# A minibinder against phosphoglycerate mutase, mutant by mutant

The starting design is a helical minibinder of 84 residues, modelled against phosphoglycerate mutase from Propionibacteriales. None of these binders has been made or assayed, and every structure and outcome is computed.

Target: MLLHLIRHGQTDSNVNHLLDTAHPGAPLNWTGLGQAETLVQRLAGAEIEAVFSSDLVRAVQTATPLAAARGLEVVQDRRFREIPAGVEEMNPDWDRYTRMLLRWIEDMEHTIEGGESGNQVLARFDAGVAEIASVHRSAVIVSHGAMLGVWLTMRGGVDPSVVGRLDNTAVIVLDGHPGSGWEIISLAEL

Starting design: SPLRALLKVSLRRLPPSRFNSLFGMIELVREAFEAAGVPTSGDEEFEAALADDDDEELARRYLEAVENASKKEIDAVADFLNIN

Structure prediction before any mutation:
Amino acid sequence: MLLHLIRHGQTDSNVNHLLDTAHPGAPLNWTGLGQAETLVQRLAGAEIEAVFSSDLVRAVQTATPLAAARGLEVVQDRRFREIPAGVEEMNPDWDRYTRMLLRWIEDMEHTIEGGESGNQVLARFDAGVAEIASVHRSAVIVSHGAMLGVWLTMRGGVDPSVVGRLDNTAVIVLDGHPGSGWEIISLAEL
Amino acid sequence: SPLRALLKVSLRRLPPSRFNSLFGMIELVREAFEAAGVPTSGDEEFEAALADDDDEELARRYLEAVENASKKEIDAVADFLNIN
Repeated sequence: MLLHLIRHGQTDSNVNHLLDTAHPGAPLNWTGLGQAETLVQRLAGAEIEAVFSSDLVRAVQTATPLAAARGLEVVQDRRFREIPAGVEEMNPDWDRYTRMLLRWIEDMEHTIEGGESGNQVLARFDAGVAEIASVHRSAVIVSHGAMLGVWLTMRGGVDPSVVGRLDNTAVIVLDGHPGSGWEIISLAEL
Repeated sequence: SPLRALLKVSLRRLPPSRFNSLFGMIELVREAFEAAGVPTSGDEEFEAALADDDDEELARRYLEAVENASKKEIDAVADFLNIN
């Protein structure tokens, strides 16, 4: 199946470097709304049977123009939420959050207080992808920077150096299936 | 720092397929340090100890390096990862 993974558009939390991970989250700013509109034409040639998103406001807003242009609903799923910052929520200092992500390379059970472990975040994203793959030949998932970075590294075979280049509304296209693995078809940089 | 030394050793190893995710993340951290102007020179003694090619020891040293990394080093990684 073809899986189109999209990082949500820009928010003021992005501009201010805040760990905004909790529901409902900041909405798209005016730049982010423009970015979301660009997805309509950028994906115009793609076969898309369904559009899914995290239930965080910024992800739903990013998915909405694309879904509307195709006569599809945005299917919201909390399993695609950002990796929670827990006690670090809205912190401009990413020290503990970044150390957590780095520790997961060798310790997937590590967590921040109020957060999830690496195993927990992968399990929920995997479950969502498996459900989509059981029904659809092609789909979009709008999710978040850290969540996509971890999942792509651990499941998608993506070079971690590419993760740092996933700007707001970046699109990565994978071909494959949960049981057999994934191949990168396209890395659309904006 | 132990993280800097581990980064230097991983730059000199040809990773087997099992090491790609570990050394892929170590390479990402190296790129972040270089982009931020943080030198990546390492400790020869630390490098020699890692030449034993012990996966469990490398994993242990990686976790220790992450635990002991300076705030400046972690901030450089966070900026480079572009995660928000």

Binder helices 4 and 5 lie along the target helix spanning D95 to E106, while helix 2 touches target I105, P160 and S161. The binder's tail, N82 to N84, reaches target R7, N14 and W94. Each mutant edits the best binder so far, called the reference, and is compared with it.

## 1. A78G

What happens when A78G removes a methyl group from helix 5?

Result: The mutant is predicted to bind worse and is dropped. Binder A78 rests against target W94 and T98, whereas the glycine version cannot be placed reliably. Lost packing or a looser helix may matter in this background.

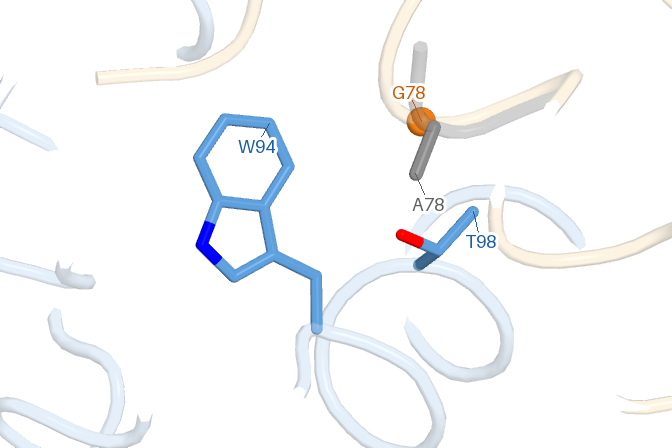
A78G beside target W94 and T98, with the old side chain gray, the new one orange and target residues blue. Throughout, dashed lines are the polar contacts of just the one model drawn; the text follows the consensus of the predictions, so the two can differ.

## 2. S21P/L50Y

How does S21P/L50Y, in helices 2 and 3, compare with the start?

Result: The modelled interface improves greatly, and both edits enter the reference. Binder position 21 moves from grazing target I105 to grazing M154 and R155, while position 50 makes no lasting contact. The binder shifts: its M25 trades target P160 for V150 and M154, and its I26 meets I105. Better hydrophobic packing may explain the gain, but neither edit is isolated.

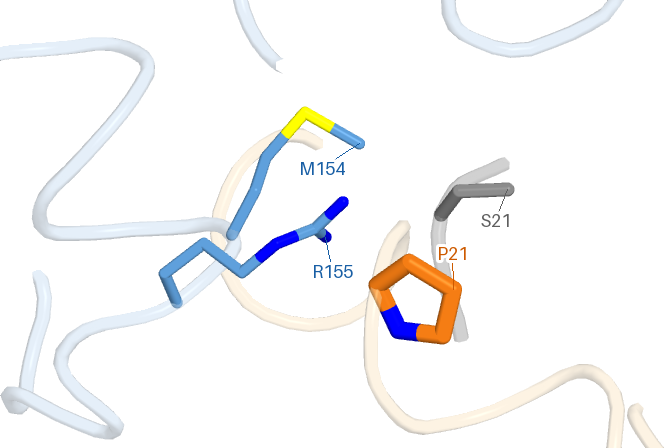
S21P with target M154 and R155, the old binder laid onto the new pose.

## 3. E31K/N84Q

E31K/N84Q reverses a charge in helix 2 and lengthens the terminal side chain. What follows?

Result: Predicted binding is about the same, so the reference stays. Binder E31 lies against target P160 and S161, but lysine only brushes P160. Binder Q84 trades hydrogen bonds with target H8, R58 and E82 for ones with R7, S13 and L18. Gains and losses may cancel.

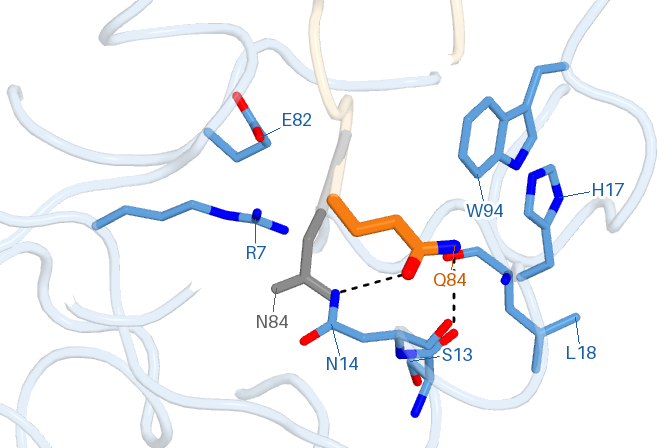
N84Q among target R7, S13, N14, H17, L18, E82 and W94.

## 4. G24Q/D53L/N68G

How does the binder respond to G24Q/D53L/N68G?

Result: It is superior by the score, and all three edits carry forward. In helix 2, binder Q24 reaches where glycine cannot, lying against target T153 and hydrogen-bonding to the backbones of T153 and V158. Binder R18 gains bonds to the backbones of target G157 and W182, plus a salt bridge to E183. Binder positions 53 and 68 make little or no contact, so G24Q is the likeliest contributor, though unproven.

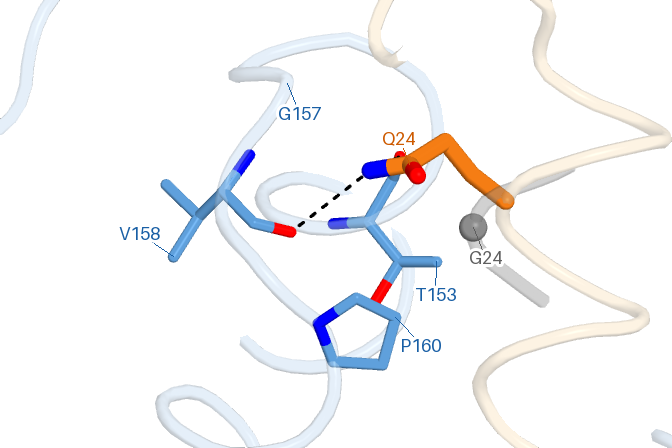
G24Q with target T153, G157, V158 and P160.

## 5. P21M/F80T/N84K

What does P21M/F80T/N84K do across helix 2, helix 5 and the tail?

Result: The modelled interface deteriorates sharply, and the edits are discarded. The binder shifts, and none of the new residues holds a contact. Gone are binder P21 against target M154, binder F80 against target P160 and G164, and the hydrogen bonds of binder N84.

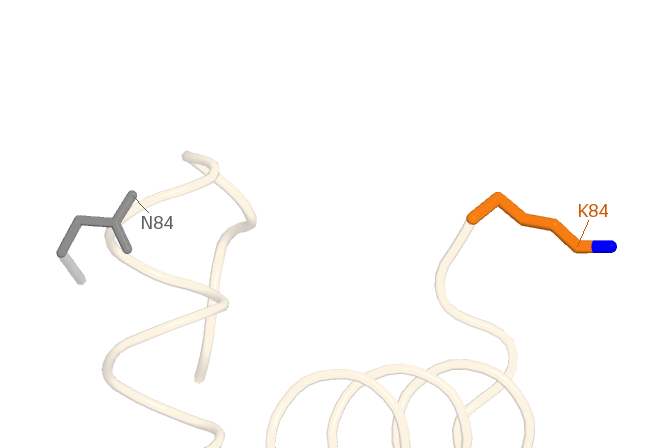
N84K, the old binder laid onto the new pose, with no target residue near enough to draw.

## 6. A69Q

What is the effect of A69Q, in the loop after helix 4?

Result: The mutant is far inferior by the score, so alanine stays. The backbone of binder A69 hydrogen-bonds to target R99, but with glutamine no dependable placement emerges. The loop may lack room for a longer side chain.

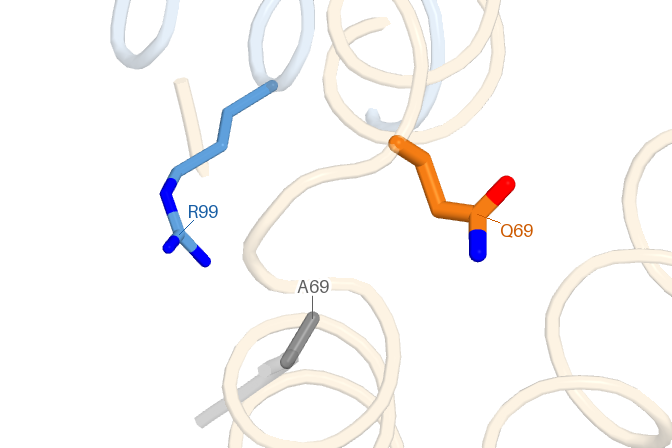
A69Q near target R99, the mutant laid onto the reference pose.

## 7. Y62M/L63F/N84T

How does Y62M/L63F/N84T fare, altering helix 4 and the tail?

Result: It is predicted to bind far worse and is set aside. Binder Y62 hydrogen-bonds to the backbone of target L102 and covers L102, I105 and E106; methionine, lacking ring and hydroxyl, keeps only E106. Binder F63 retains target R103 but loses E106. Binder T84 still makes hydrogen bonds, so helix 4 may be the larger problem.

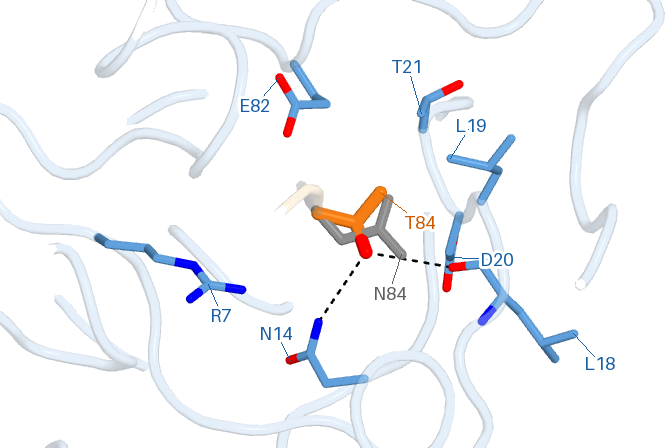
N84T with target R7, N14, L18, L19, D20, T21 and E82.

## 8. P21R/I83G/N84Q

Where does P21R/I83G/N84Q rank?

Result: It is far inferior by the score, leaving the reference in place. Binder I83 nestles among target W94, Y97 and A146, a hydrophobic patch that glycine cannot fill. In a shifted pose, binder R21 leaves target M154 and binder Q84 makes only glancing contacts. Any of these losses could contribute.

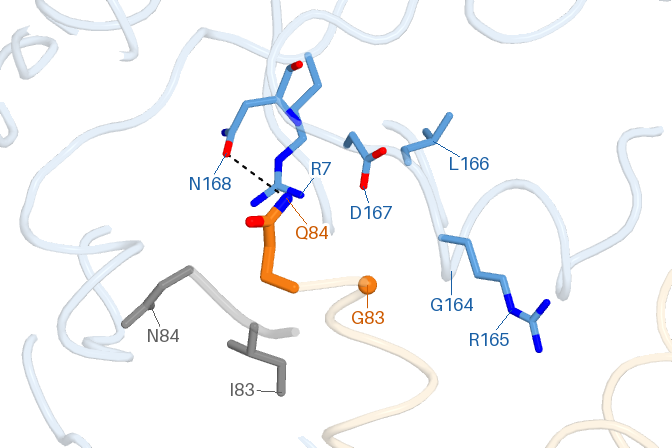
N84Q and I83G with target R7 and G164 to N168, the old binder laid onto the new pose.

## 9. N82S/I83G

What if N82S/I83G shortens two neighbouring tail residues?

Result: Predicted binding is far worse, and neither edit is kept. Binder S82 preserves the backbone bond to target R7, but G83 loses the hydrophobic patch and the pose shifts. Together with mutant 8, this suggests that isoleucine anchors the tail.

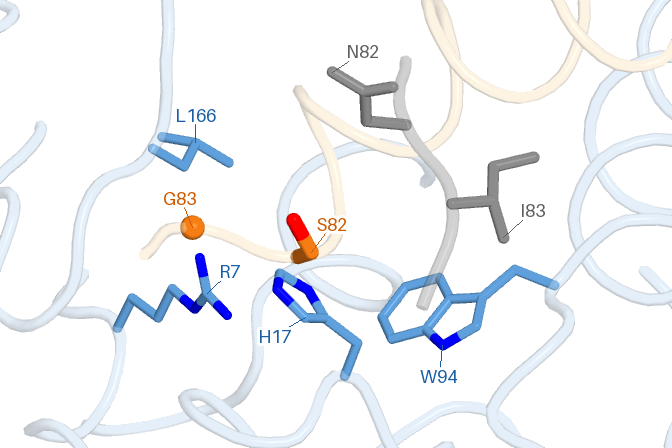
I83G and N82S with target R7, H17, W94 and L166, the old binder laid onto the new pose.

## 10. V66R/F80N/N84E

What comes of the more polar side chains in V66R/F80N/N84E?

Result: The mutant is predicted to bind far worse and is rejected. No reliable pose is found, so causes are uncertain. Binder V66 had rested on target R99 and L102, where arginine could meet repulsion. Asparagine probably cannot replace the ring of binder F80, and binder E84 may sit poorly near target D20 and E82.

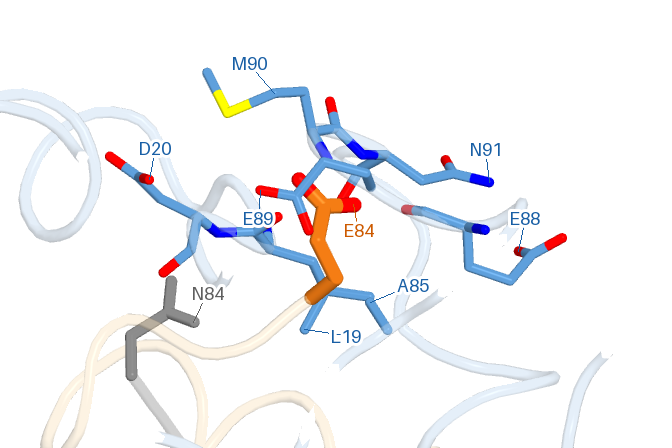
N84E with target L19, D20, A85 and E88 to N91, the mutant laid onto the reference pose.

## 11. R30L

What happens when R30L removes a charge from helix 2?

Result: The mutant is predicted to bind better and becomes the reference. Neither residue touches the target consistently, and binder N82 loses a bond to the backbone of target L166. The contacts do not explain the gain.

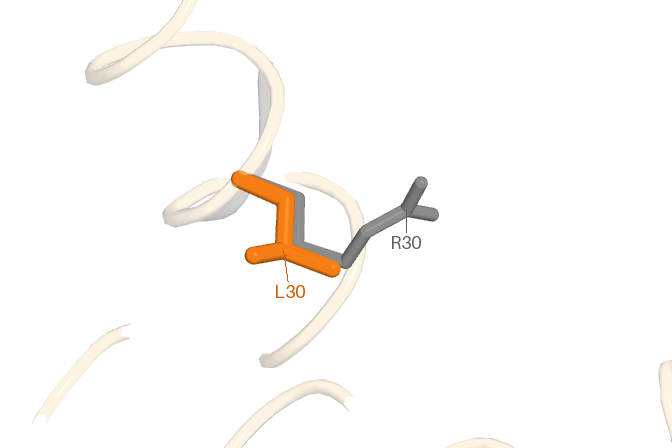
R30L, with no target residue near enough to draw.

## 12. Q24G/A59S/N82G

How does Q24G/A59S/N82G compare?

Result: The modelled interface deteriorates, and the reference holds. Glycine at binder position 24 gives up the grip on target T153 and V158, and binder R18 loses its bonds, reversing the pattern of mutant 4. Binder S59 hydrogen-bonds to target E106 and binder G82 still bonds to target R7, making Q24G the main suspect.

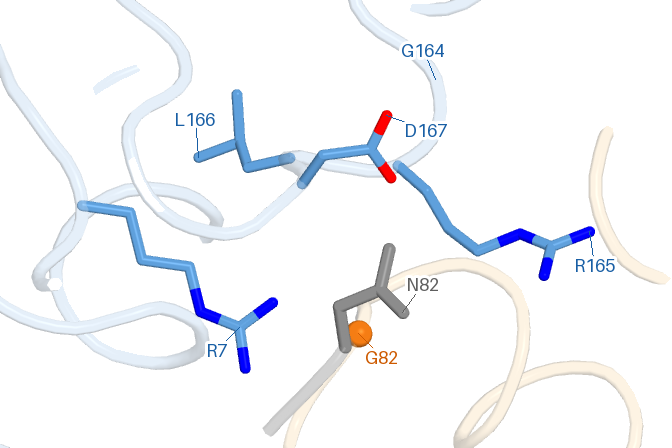
N82G with target R7 and G164 to D167.

## 13. P21S/A78G

What does the pair P21S/A78G do?

Result: It is about level by the score and is not adopted. Binder S21 stays against target M154 and adds a hydrogen bond to its backbone, while binder G78 only skims target W94 and T98. The new bond may offset lost packing, or this reference may tolerate glycine better than the start does.

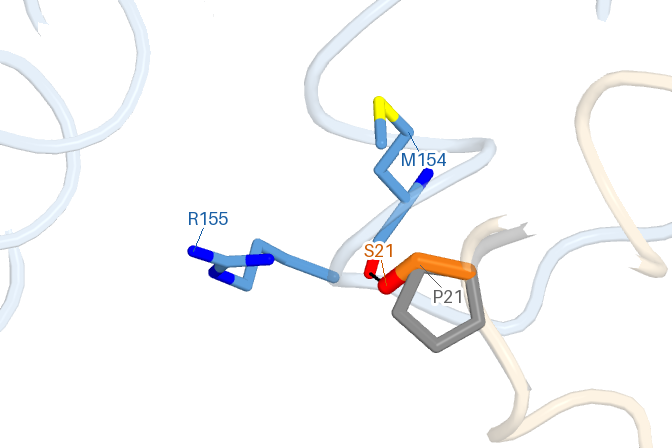
P21S with target M154 and R155.

## 14. V66D/N84Q

V66D/N84Q adds an acid to helix 4 and lengthens the terminal side chain. How does it fare?

Result: The modelled interface deteriorates badly, so both edits are dropped. Binder D66 forms a salt bridge with target R103, but it and binder Y62 lose their packing against target L102. Since N84Q is tolerated in mutant 3, charge beside this leucine is the likelier cause.

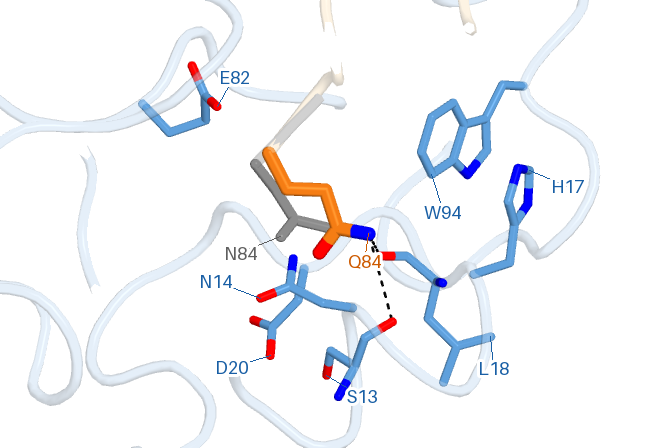
N84Q with target S13, N14, H17, L18, D20, E82 and W94.

## 15. E67Q

What follows when E67Q neutralizes an acid in helix 4?

Result: Predicted binding hardly changes, and glutamate stays. Both residues hydrogen-bond to target R99 through their own backbone, which probably makes the side-chain charge unimportant here.

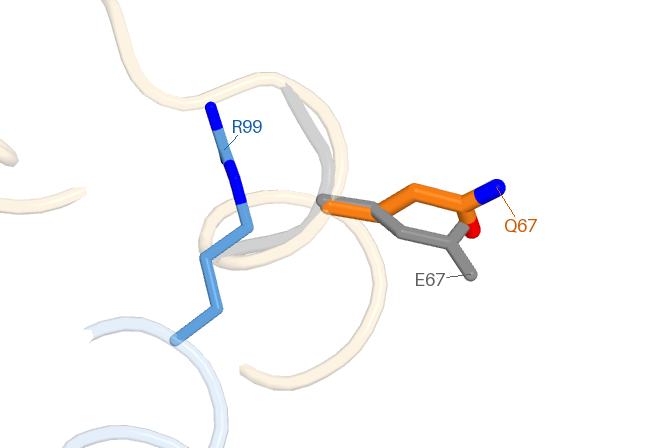
E67Q with target R99.

## 16. Q24M

How does Q24M, exchanging an amide for a thioether, affect the design?

Result: The two are comparable by the score, and glutamine remains. Methionine loses the bond to target V158 but lies against T153 and G157. Reaching this surface may matter more than hydrogen-bonding to it.

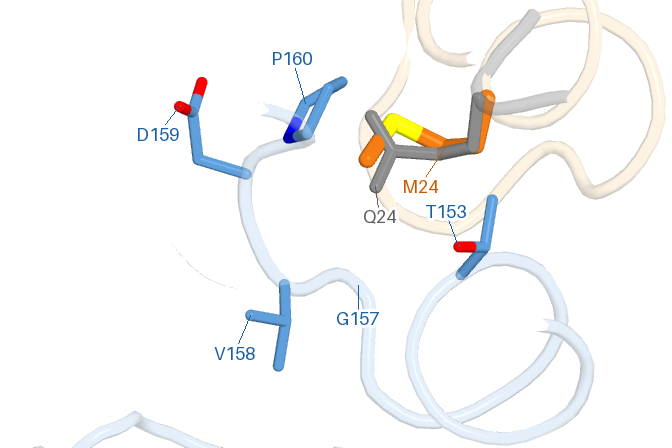
Q24M with target T153 and G157 to P160.

## 17. F19V

What does F19V do in the loop before helix 2?

Result: The mutant is inferior by the score and is not kept. Binder F19 touches target G181, while valine finds no steady partner. Binder R18 also loses its salt bridge and binder Q24 its contacts, suggesting that the ring positions the whole segment.

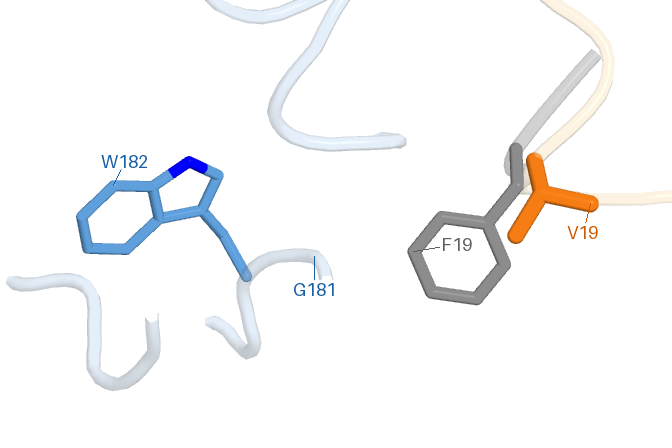
F19V with target G181 and W182.

## 18. R18Q/F80Y/N82S

Where does R18Q/F80Y/N82S stand against the reference?

Result: It is predicted to bind worse and is discarded. Shorter, neutral binder Q18 loses the bonds to target G157, W182 and E183. Binder Y80 keeps target G164 but loses P160, and binder S82 retains its bond to target R7. Losing arginine plausibly matters most, though it is not isolated.

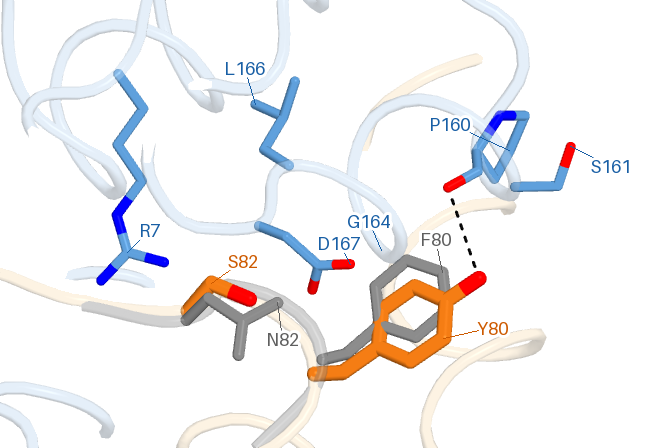
N82S and F80Y with target R7, P160, S161, G164, L166 and D167.

## What the target wants

The best design is mutant 11, which carries S21P/G24Q/R30L/L50Y/D53L/N68G. Its interface is modelled with confidence, and it is predicted to bind far better than the start.

Final design: SPLRALLKVSLRRLPPSRFNPLFQMIELVLEAFEAAGVPTSGDEEFEAAYADLDDEELARRYLEAVEGASKKEIDAVADFLNIN

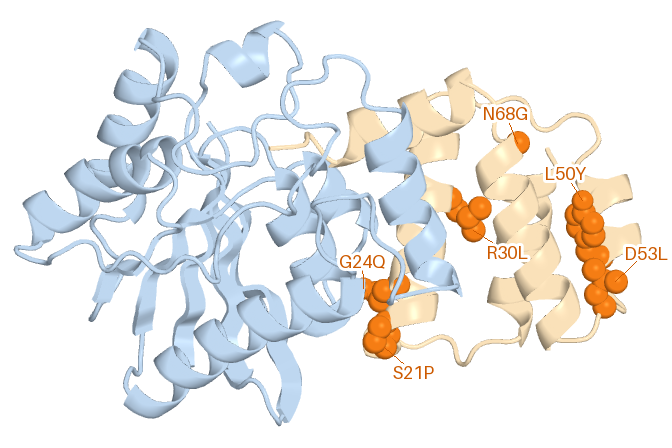
The final complex, with the target pale blue, the binder pale orange and side chains that differ from the start as orange spheres.

The predictions favor hydrophobic cover for target L102 and I105, supplied by binder L22, M25, I26, V29, Y62 and V66. Binder position 24 appears to need a long side chain, glutamine or methionine, against target T153. Nearby, they favor binder R18 facing target E183 and an aromatic binder F19 on target G181.

Toward the binder's C terminus, they favor a small A69, an aromatic F80, a hydrophobic I83 against target W94, Y97 and A146, and a neutral, hydrogen-bonding amide at position 84. The binder edits to avoid are charge at 66 or 84, glycine at 24 or 83, glutamine at 69, and loss of the rings at 19, 62 or 80. Of these warnings, only those at 19 and 69 rest on single edits; the others are inferred from combinations.